The target was a carbonic anhydrase from Planctomycetota, possibly a single domain of it: MKNITKGVRRFQTEVFPHQKSAYESMARRQQRPMAVFVACSDSRVMPTEFTQTEPGDLFFVRNAGNIIPPHGAPAGGEAATIEYAVRVLGIRQIIVCGHSQCGAMQAIVDTPEQLESLPSVRAWLHHADATRQIVNHKYPDLHGEERLVAAIEENVLVQINNLSTHPSIAMLLATGELKVFGWYFDIATGMVHHYNPETRMFEELDEDHESVSPIPLREHL

The starting design was a 64-residue minibinder: MLTPEEQENMAQYLLRHLKIAVYLIRRATAAGDDGTAPERESADRYIAKLTSRTPAEIRAYLNR

Structure prediction before any mutation:
């Protein structure tokens, strides 16, 4: 706890004075984030750092496994946050980002008995049941870290499909106003993949592939 | 220049993604694909990147 408190004092004495007018400007105006960023709560995932964005630039949804429950699921914060982002803040870009060594996706591929002692985690991971089924079907003989990476990437697509069931999202997709992107962040290398719907693969994100094509979704709900 | 740890991390990253692409190519072939599956394009891009990248190029890519 002392290190966190010391960090607050360093922010107040060494950082905030040089950013004071930016913070005062943000306080006077409604936030205008560039995108909703859906990511895992994993402490090694720092989206503002690996995107080199600033305070106010990203609107976050963070949870175990970068999960978006489908419309009609029992009460959760994700639906309200996403609705507020698109309806009130006018955000028109959503990034769903998985990451390497994801503990939630490891639980999906391993089906561990340890989940019996974690009833809230077990219930939460039901929103990734489709991920388990897809991985078992597409990759029956893939094992180890490759299987985990495949599960992480497939889960990004599953959660984007769940996102599309939300009425505020379905409306904006039907008009072409909203762009949705699937990403994968590798902790050990800092590399980012994006989903390319033309090749149906996650591919290295570089200057030529930045936010290339949004994932095709249903036209009518 | 890449450190030995950076070399290993990048190598494992590239190998994992290539293995996934190869796995999908094998499934497409078993299902009767005629060589036009989109997954083959991704595997081709990874193979090209593996065979043409220097340590300096990999380092520059990591710092983008």
């Amino acid at each position: 706890m002392k290190n966190i408190t010391k960090g607050v004092r360093r922010f107040q004495t060494e950082v905030f004075p040089h950013q004071k007018s930016a913070y005062e400007s943000m306080a006077r105006r409604q936030q205008r984030p560039m995108a909703v960023f859906v990511a895992c709560s994993d402490s090694r995932v720092m989206p503002t750092e690996f995107t080199q964005t600033e305070p106010g630039d990203l609107f976050f949804v963070r949870n175990a496994g970068n999960i978006i429950p489908p419309h009609g699921a029992p009460a959760g914060g994700e639906a309200a946050t996403i609705e507020y982002a698109v309806r009130v803040l006018g955000i028109r870009q959503i990034i769903v980002c998985g990451h390497s060594q994801c503990g939630a996706m490891q639980a999906i591929v391993d089906t561990p008995e340890q989940l019996e002692s974690l009833p809230s985690v077990r219930a939460w991971l039901h929103h990734a049941d489709a991920t388990r089924q897809i991985v078992n079907h597409k990759y029956p003989d893939l094992h180890g870290e490759e299987r985990l990476v495949a599960a992480i990437e497939e889960n990004v697509l599953v959660q984007i499909n769940n996102l599309s069931t939300h009425p505020s999202i379905a409306m904006l997709l039907a008009t072409g106003e909203l762009k949705v992107f699937g990403w994968y962040f590798d902790i050990a290398t800092g590399m980012v993949h994006h989903y390319n719907p033309e090749t149906r693969m996650f591919e290295e994100l570089d200057e030529d592939h930045e936010s290339v094509s949004p994932i095709p979704l249903r036209e009518h709900l | 220049m890449l450190t030995p740890e950076e070399q290993e991390n990048m190598a494992q990253y590239l190998l994992r993604h290539l293995k996934i692409a190869v796995y999908l190519i094998r499934r497409a072939t078993a299902a009767g694909d005629d060589g036009t599956a989109p997954e083959r394009e991704s595997a081709d891009r990874y193979i090209a990147k593996l065979t043409s990248r220097t340590p300096a190029e990999i380092r520059a890519y990591l710092n983008r």

The site spanned helices, strands and loops of the target between His137 and Glu204, so every residue numbered above 64 here is the target's. The binder's first helix lay across both the helical region around Val149 and the strands around His193, while its second helix met the stretch from Thr199 to Glu204. All complexes were modelled, and all binding outcomes were predicted from them rather than measured. Each variant was made from, and compared with, the best design so far, called the incumbent.

## Variant 1: positions 16 and 23

Leucine in place of Arg16, with valine in place of Tyr23, ranked below the incumbent in predicted binding. Arg16 had formed a salt bridge with the target's Glu145. Tyr23 had lain along the loop from Tyr139 to Leu142, hydrogen bonding to the backbone of Asp141. Neither new side chain could supply those polar interactions, a plausible cost, although the variant could not be placed reliably on the target.

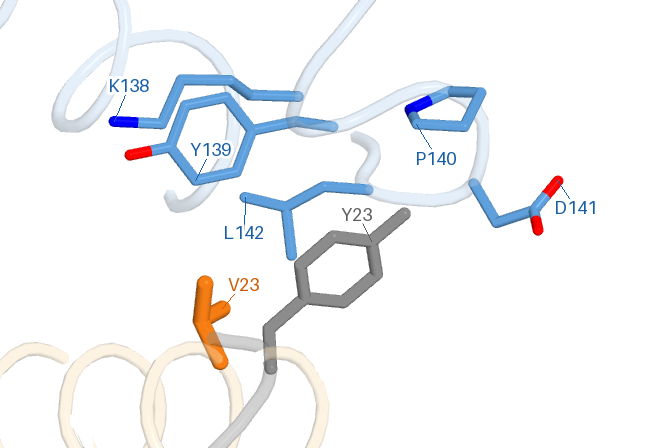
Valine (orange) in place of Tyr23 (gray), laid onto the earlier pose beside target residues Lys138 to Leu142 (blue). In every panel, a dashed line is a polar contact in that particular model; some don't hold up in repeat predictions, and the text doesn't count them.

## Variant 2: positions 13 and 29

For histidine in place of Tyr13 and glutamate in place of Thr29, the prediction was greatly improved binding. Like the tyrosine, His13 rested against the target's Asp186, Thr189, Met191 and His193 and hydrogen bonded to His193. Position 29 had no lasting target contact before or after, and Arg16 lost its salt bridge to Glu145. The smaller, more polar ring may have suited this partly polar patch, but the contacts neither explained the gain nor assigned it to one swap. Both were carried forward.

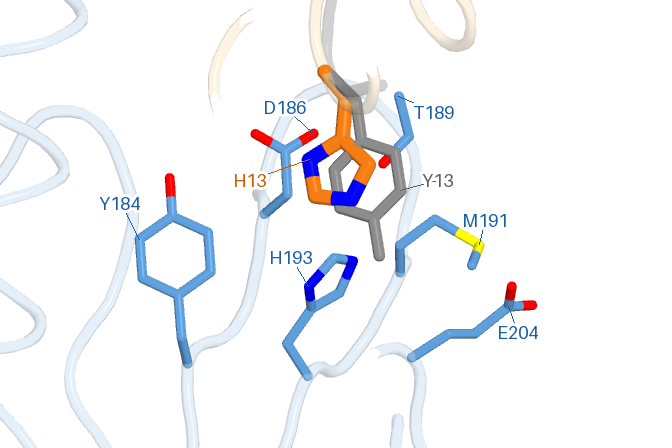
Histidine in place of Tyr13, near the target's Asp186, Thr189, Met191 and His193.

## Variant 3: positions 38 and 42

Predicted binding by the variant with tyrosine in place of Pro38 and aspartate in place of Ser42 trailed that of the incumbent. Pro38 had rested on the target's Thr199, whereas Tyr38 only grazed Glu198. Position 42 left Met201 and Glu203 for Thr199, perhaps because Glu203 repelled the new carboxylate.

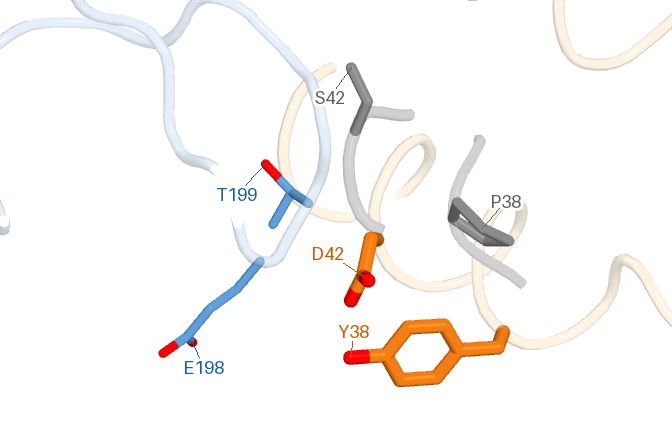
Tyrosine in place of Pro38 and aspartate in place of Ser42 near the target's Glu198 and Thr199, with the old binder laid onto the new pose.

## Variant 4: positions 20 and 27

With arginine in place of Ile20 and glutamate in place of Arg27, the binder was predicted to underperform the incumbent by a wide margin. Ile20 had sat against the target's Val149 and Ala150, while Arg27 had touched Lys138 and Pro140 and hydrogen bonded to the backbone of His137. No dependable pose emerged. Putting a charge on a nonpolar patch and removing a hydrogen bond donor could each have contributed.

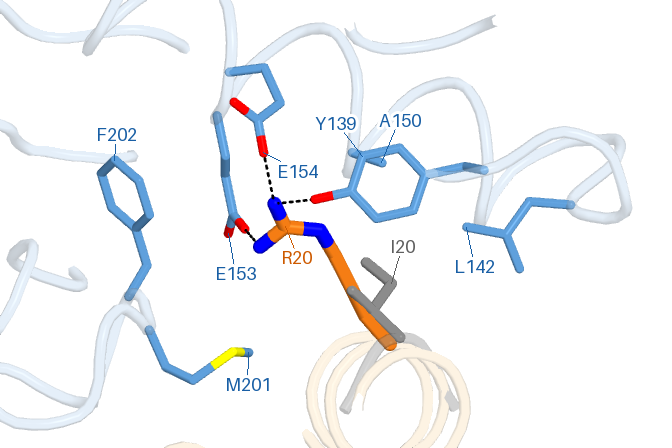
Arginine in place of Ile20, near the target's Tyr139, Leu142, Ala150 and Glu153.

## Variant 5: positions 20 and 23

With lysine in place of Ile20 and phenylalanine in place of Tyr23, the binder's predicted hold on the target loosened sharply. Its placement was uncertain. Lysine would again have brought a charge to the target's Val149 and Ala150, while phenylalanine kept the ring but lacked a hydroxyl to offer the backbone of Asp141.

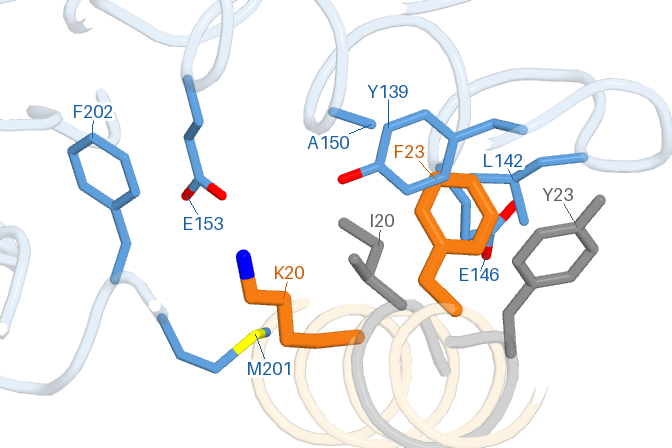
Lysine in place of Ile20 and phenylalanine in place of Tyr23, laid onto the earlier pose near the target's Tyr139, Leu142 and Ala150.

## Variant 6: positions 20 and 33

Introduced together, serine in place of Ile20 and asparagine in place of Asp33 were a large setback for predicted binding. Asp33, in a binder loop, had made no regular target contact, and the variant gave no trustworthy pose. Serine was probably too small and polar to cover Val149 and Ala150. Although never tested alone, charged or polar replacements for Ile20 had now accompanied three large losses.

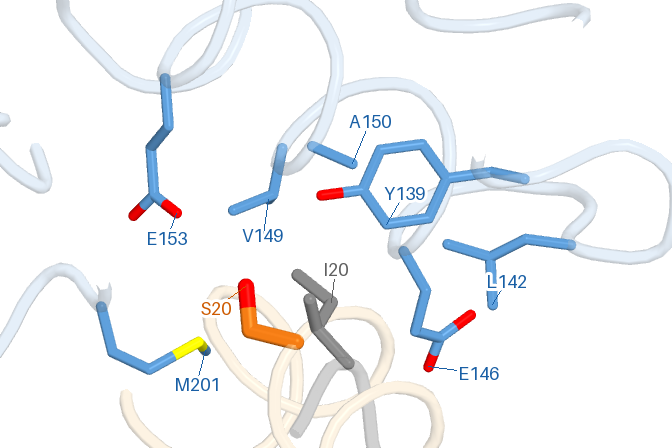
Serine in place of Ile20, laid onto the earlier pose near the target's Glu146, Val149 and Ala150.

## Variant 7: positions 37 and 42

Glutamate in place of Ala37, with methionine in place of Ser42, ranked above the incumbent in predicted binding. Position 37 made no persistent contact in either form. Met42 touched the target's Met201 and Glu203, as serine had, and its longer nonpolar chain may have covered them more fully. Elsewhere, the binder's His17 lost its hydrogen bond to Glu153, Ile20 left Ala150, and Leu24 left Met201, so the contacts gave no simple account of the gain. Both swaps were kept.

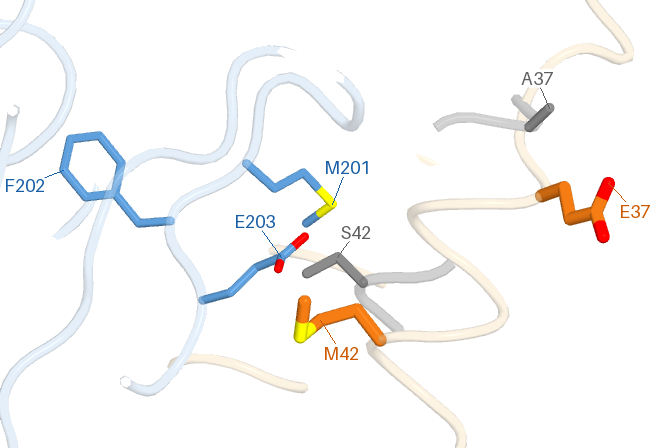
Glutamate in place of Ala37 and methionine in place of Ser42, with the target's Met201, Phe202 and Glu203.

## Variant 8: positions 9 and 42

For tyrosine in place of Asn9 and glutamine in place of Met42, the prediction was greatly weakened binding. Asn9 had touched the target's Ala188, and Met42 had lain on Met201 and Glu203. A bulky ring may have crowded the first spot, or an amide may have suited the second poorly, but no reliable pose was available to distinguish these ideas.

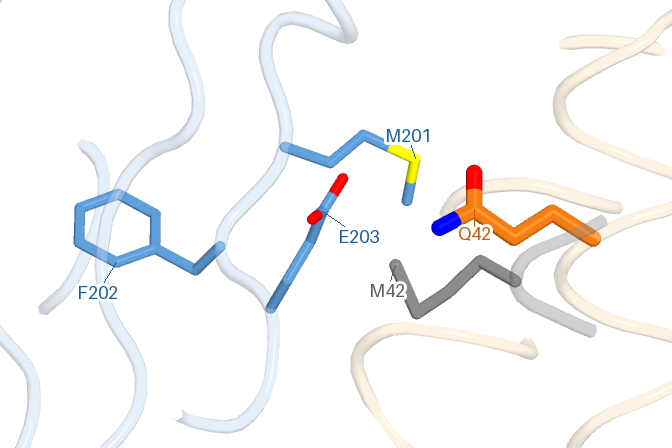
Glutamine in place of Met42, laid onto the earlier pose near the target's Met201, Phe202 and Glu203.

## Variant 9: positions 13 and 49

Predicted binding by the variant with arginine in place of His13 and phenylalanine in place of Lys49 fell far behind that of the incumbent. His13 had hydrogen bonded to the target's His193, and Lys49 had formed a salt bridge with Glu204. The new arrangement was unresolved, but phenylalanine could not form that bridge, and a long arginine may have fitted badly where a compact ring had been.

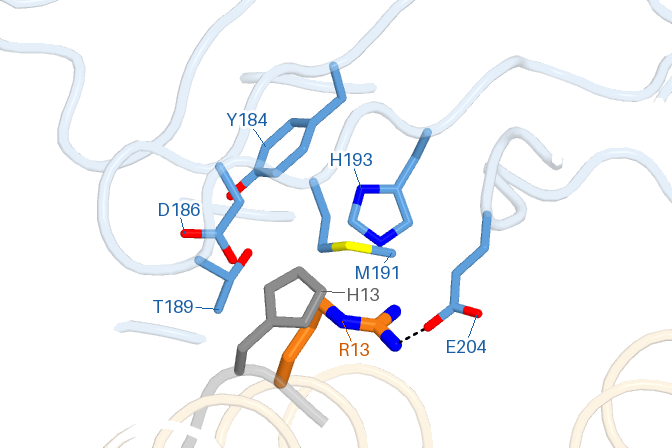
Arginine in place of His13, near the target's Asp186, Met191 and His193.

## Variant 10: position 11

With aspartate in place of Ala11, the binder was predicted to outperform the incumbent. Neither residue engaged the target steadily. Elsewhere, the binder's Ile20 regained Ala150, Leu24 met Lys138, and Tyr61 in the third helix met Glu146, while Arg27 lost its hydrogen bond to His137. The benefit belonged to this one swap but was presumably indirect, perhaps a small change in how the helices sat. Asp11 was carried forward.

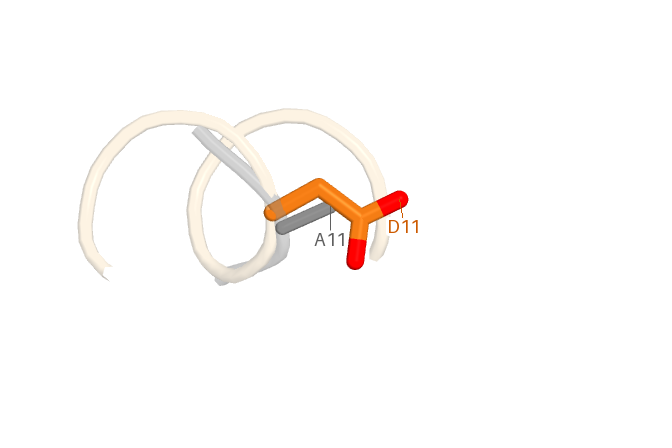
Aspartate in place of Ala11, with no target residue near enough to draw.

## Variant 11: position 59

With glutamate in place of Arg59, the binder's predicted hold was essentially unchanged. This third-helix position had no lasting target contact with either charge, which probably explained its tolerance. The incumbent stayed.

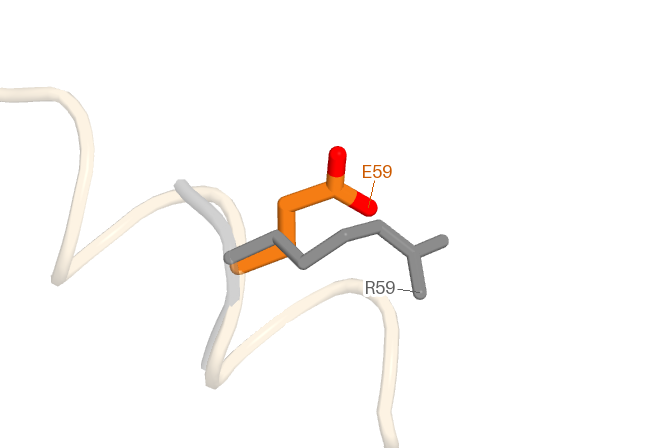
Glutamate in place of Arg59, with no target residue near enough to draw.

## Variant 12: position 24

Introduced alone, methionine in place of Leu24 was about neutral for predicted binding. Leucine had touched the target's Lys138 and Tyr139. Methionine kept only Tyr139, while Arg27 recovered its hydrogen bond to the backbone of His137. One nonpolar side chain apparently served as well as the other, and the swap was not kept.

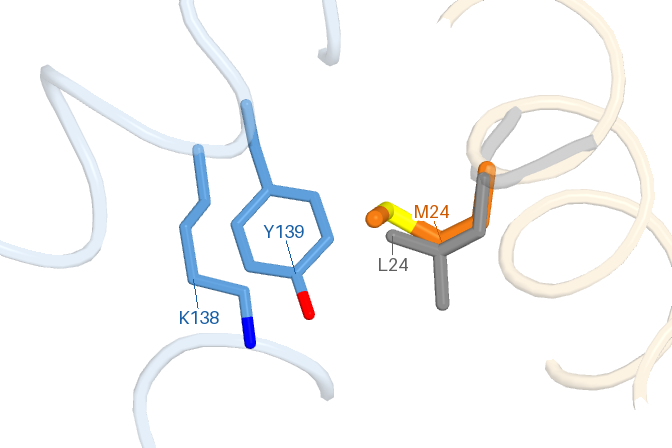
Methionine in place of Leu24, beside the target's Lys138 and Tyr139.

## Variant 13: positions 24 and 41

Methionine in place of Leu24, now with glycine in place of Glu41, ranked roughly level with the incumbent in predicted binding. The contact changes repeated those of the previous variant, and position 41 had no regular partner on the target. Glycine often destabilizes helices, but no cost was evident here. Neither swap was kept.

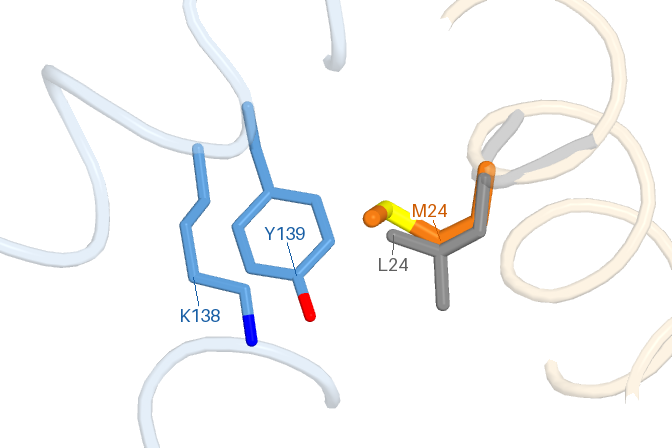
Methionine in place of Leu24 in the double variant, beside the target's Lys138 and Tyr139.

## Variant 14: position 49

For glutamate in place of Lys49, the prediction was much weaker binding. The salt bridge to the target's Glu204 gave way to two negative charges close together. The binder's Tyr61 also lost its packing and hydrogen bond with Glu146, and Leu24 left Lys138, although Lys19 gained a salt bridge to Glu146. Turning attraction into repulsion was the likeliest cause, consistent with the loss in variant 9.

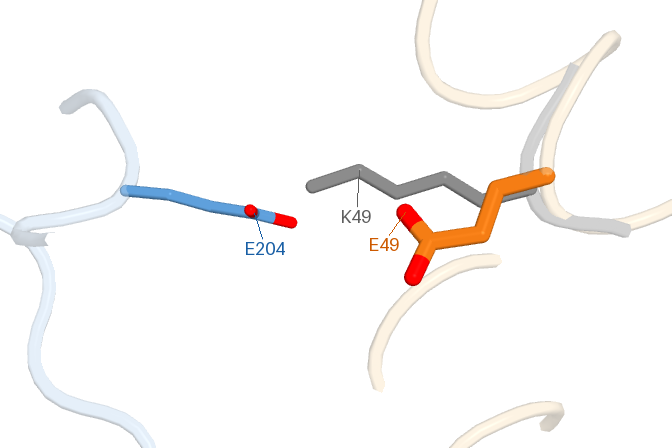
Glutamate in place of Lys49, beside the target's Glu204.

## Variant 15: position 20

Predicted binding by the variant with valine in place of Ile20 resembled that of the incumbent. Valine kept the target's Val149 and exchanged Ala150 for Glu146, while His13 gained a hydrogen bond to Asp186 and Arg27 one to the backbone of His137. Set beside arginine, lysine and serine, this suggested that nonpolar character mattered more here than exact size. Isoleucine was retained.

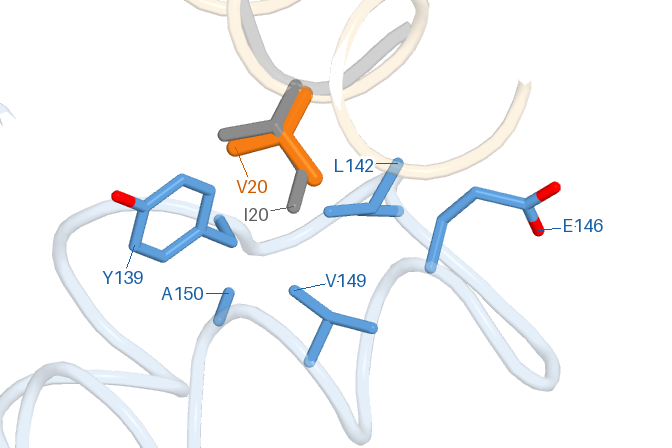
Valine in place of Ile20, near the target's Glu146, Val149 and Ala150.

## Variant 16: positions 16 and 23

With leucine in place of Arg16 and isoleucine in place of Tyr23, the binder was predicted to underperform the incumbent. Leu16 still touched the target's Glu145 and Glu146 but lacked the salt bridge that Arg16 by then made with Asp186. Ile23 kept Tyr139 and Leu142 but lost Asp141, including the backbone hydrogen bond. Contacts elsewhere were both gained and lost. As in variant 1, the missing polar interactions were a plausible cause, with neither swap isolated.

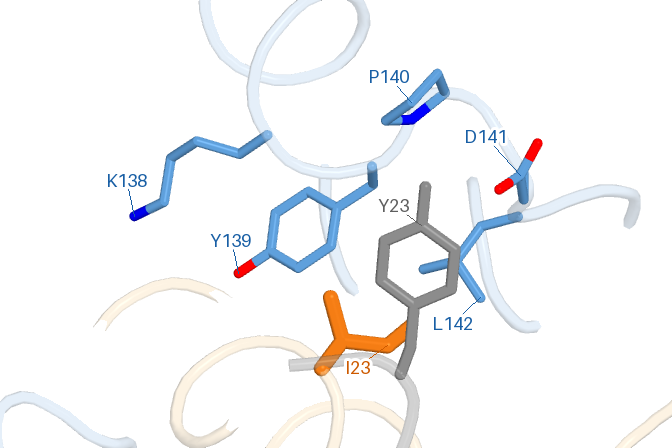
Isoleucine in place of Tyr23, beside target residues Lys138 to Leu142.

## Variant 17: position 16

With proline in place of Arg16, the binder's predicted hold loosened greatly. Proline touched the target's Glu145, Glu146 and Val149, but the bridge to Asp186 was gone. The binder's Asn9 left Ala188, and His13 lost both Met191 and its hydrogen bond to His193, although Arg27 and Tyr46 gained hydrogen bonds to the target's backbone. Lacking a backbone amide hydrogen, proline may have distorted the first helix, which would fit the milder losses of the variants with leucine here.

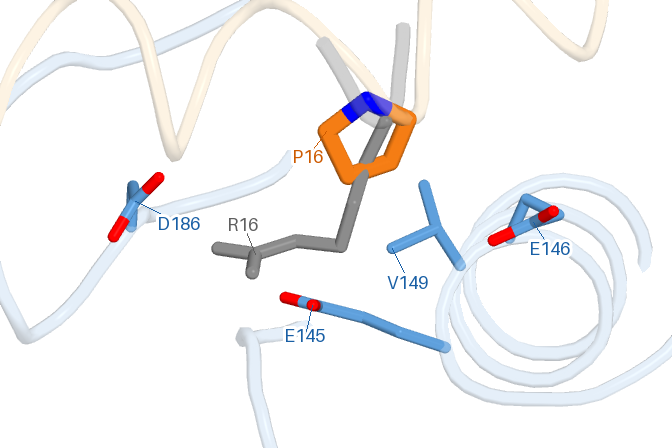
Proline in place of Arg16, near the target's Glu145, Glu146, Val149 and Asp186.

## The resulting design

The best design overall was variant 10: MLTPEEQENMDQHLLRHLKIAVYLIRRAEAAGDDGTEPEREMADRYIAKLTSRTPAEIRAYLNR

It carried Asp11, His13, Glu29, Glu37 and Met42 as its changes from the start. Its predicted binding was far better than that of the starting design, and its interface was modelled with confidence.

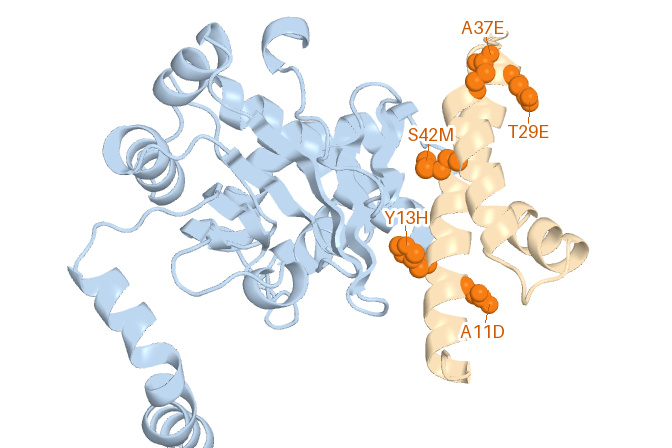
The whole final complex, with the target pale blue, the binder pale orange and the side chains that differ from the start as orange spheres.

Against this target, the predictions favored a nonpolar centre flanked by matched polar groups. On the binder's first helix, that meant isoleucine or valine at 20 against Val149, and leucine or methionine at 24 against Tyr139. Paired swaps also pointed, less securely, to histidine at 13 beside His193, tyrosine at 23 for the backbone of Asp141, and methionine at 42 over Met201. Positive side chains were favored opposite the target's acids, with arginine at 16 near Glu145, Glu146 and Asp186 and, most clearly, lysine at 49 opposite Glu204. Aspartate at 11 helped without a steady contact of its own, while positions 41 and 59 tolerated the swaps tried. The predictions argued against charged or small polar residues at 20, a negative charge at 49, proline at 16, and replacing both Arg16 and Tyr23 with aliphatic side chains.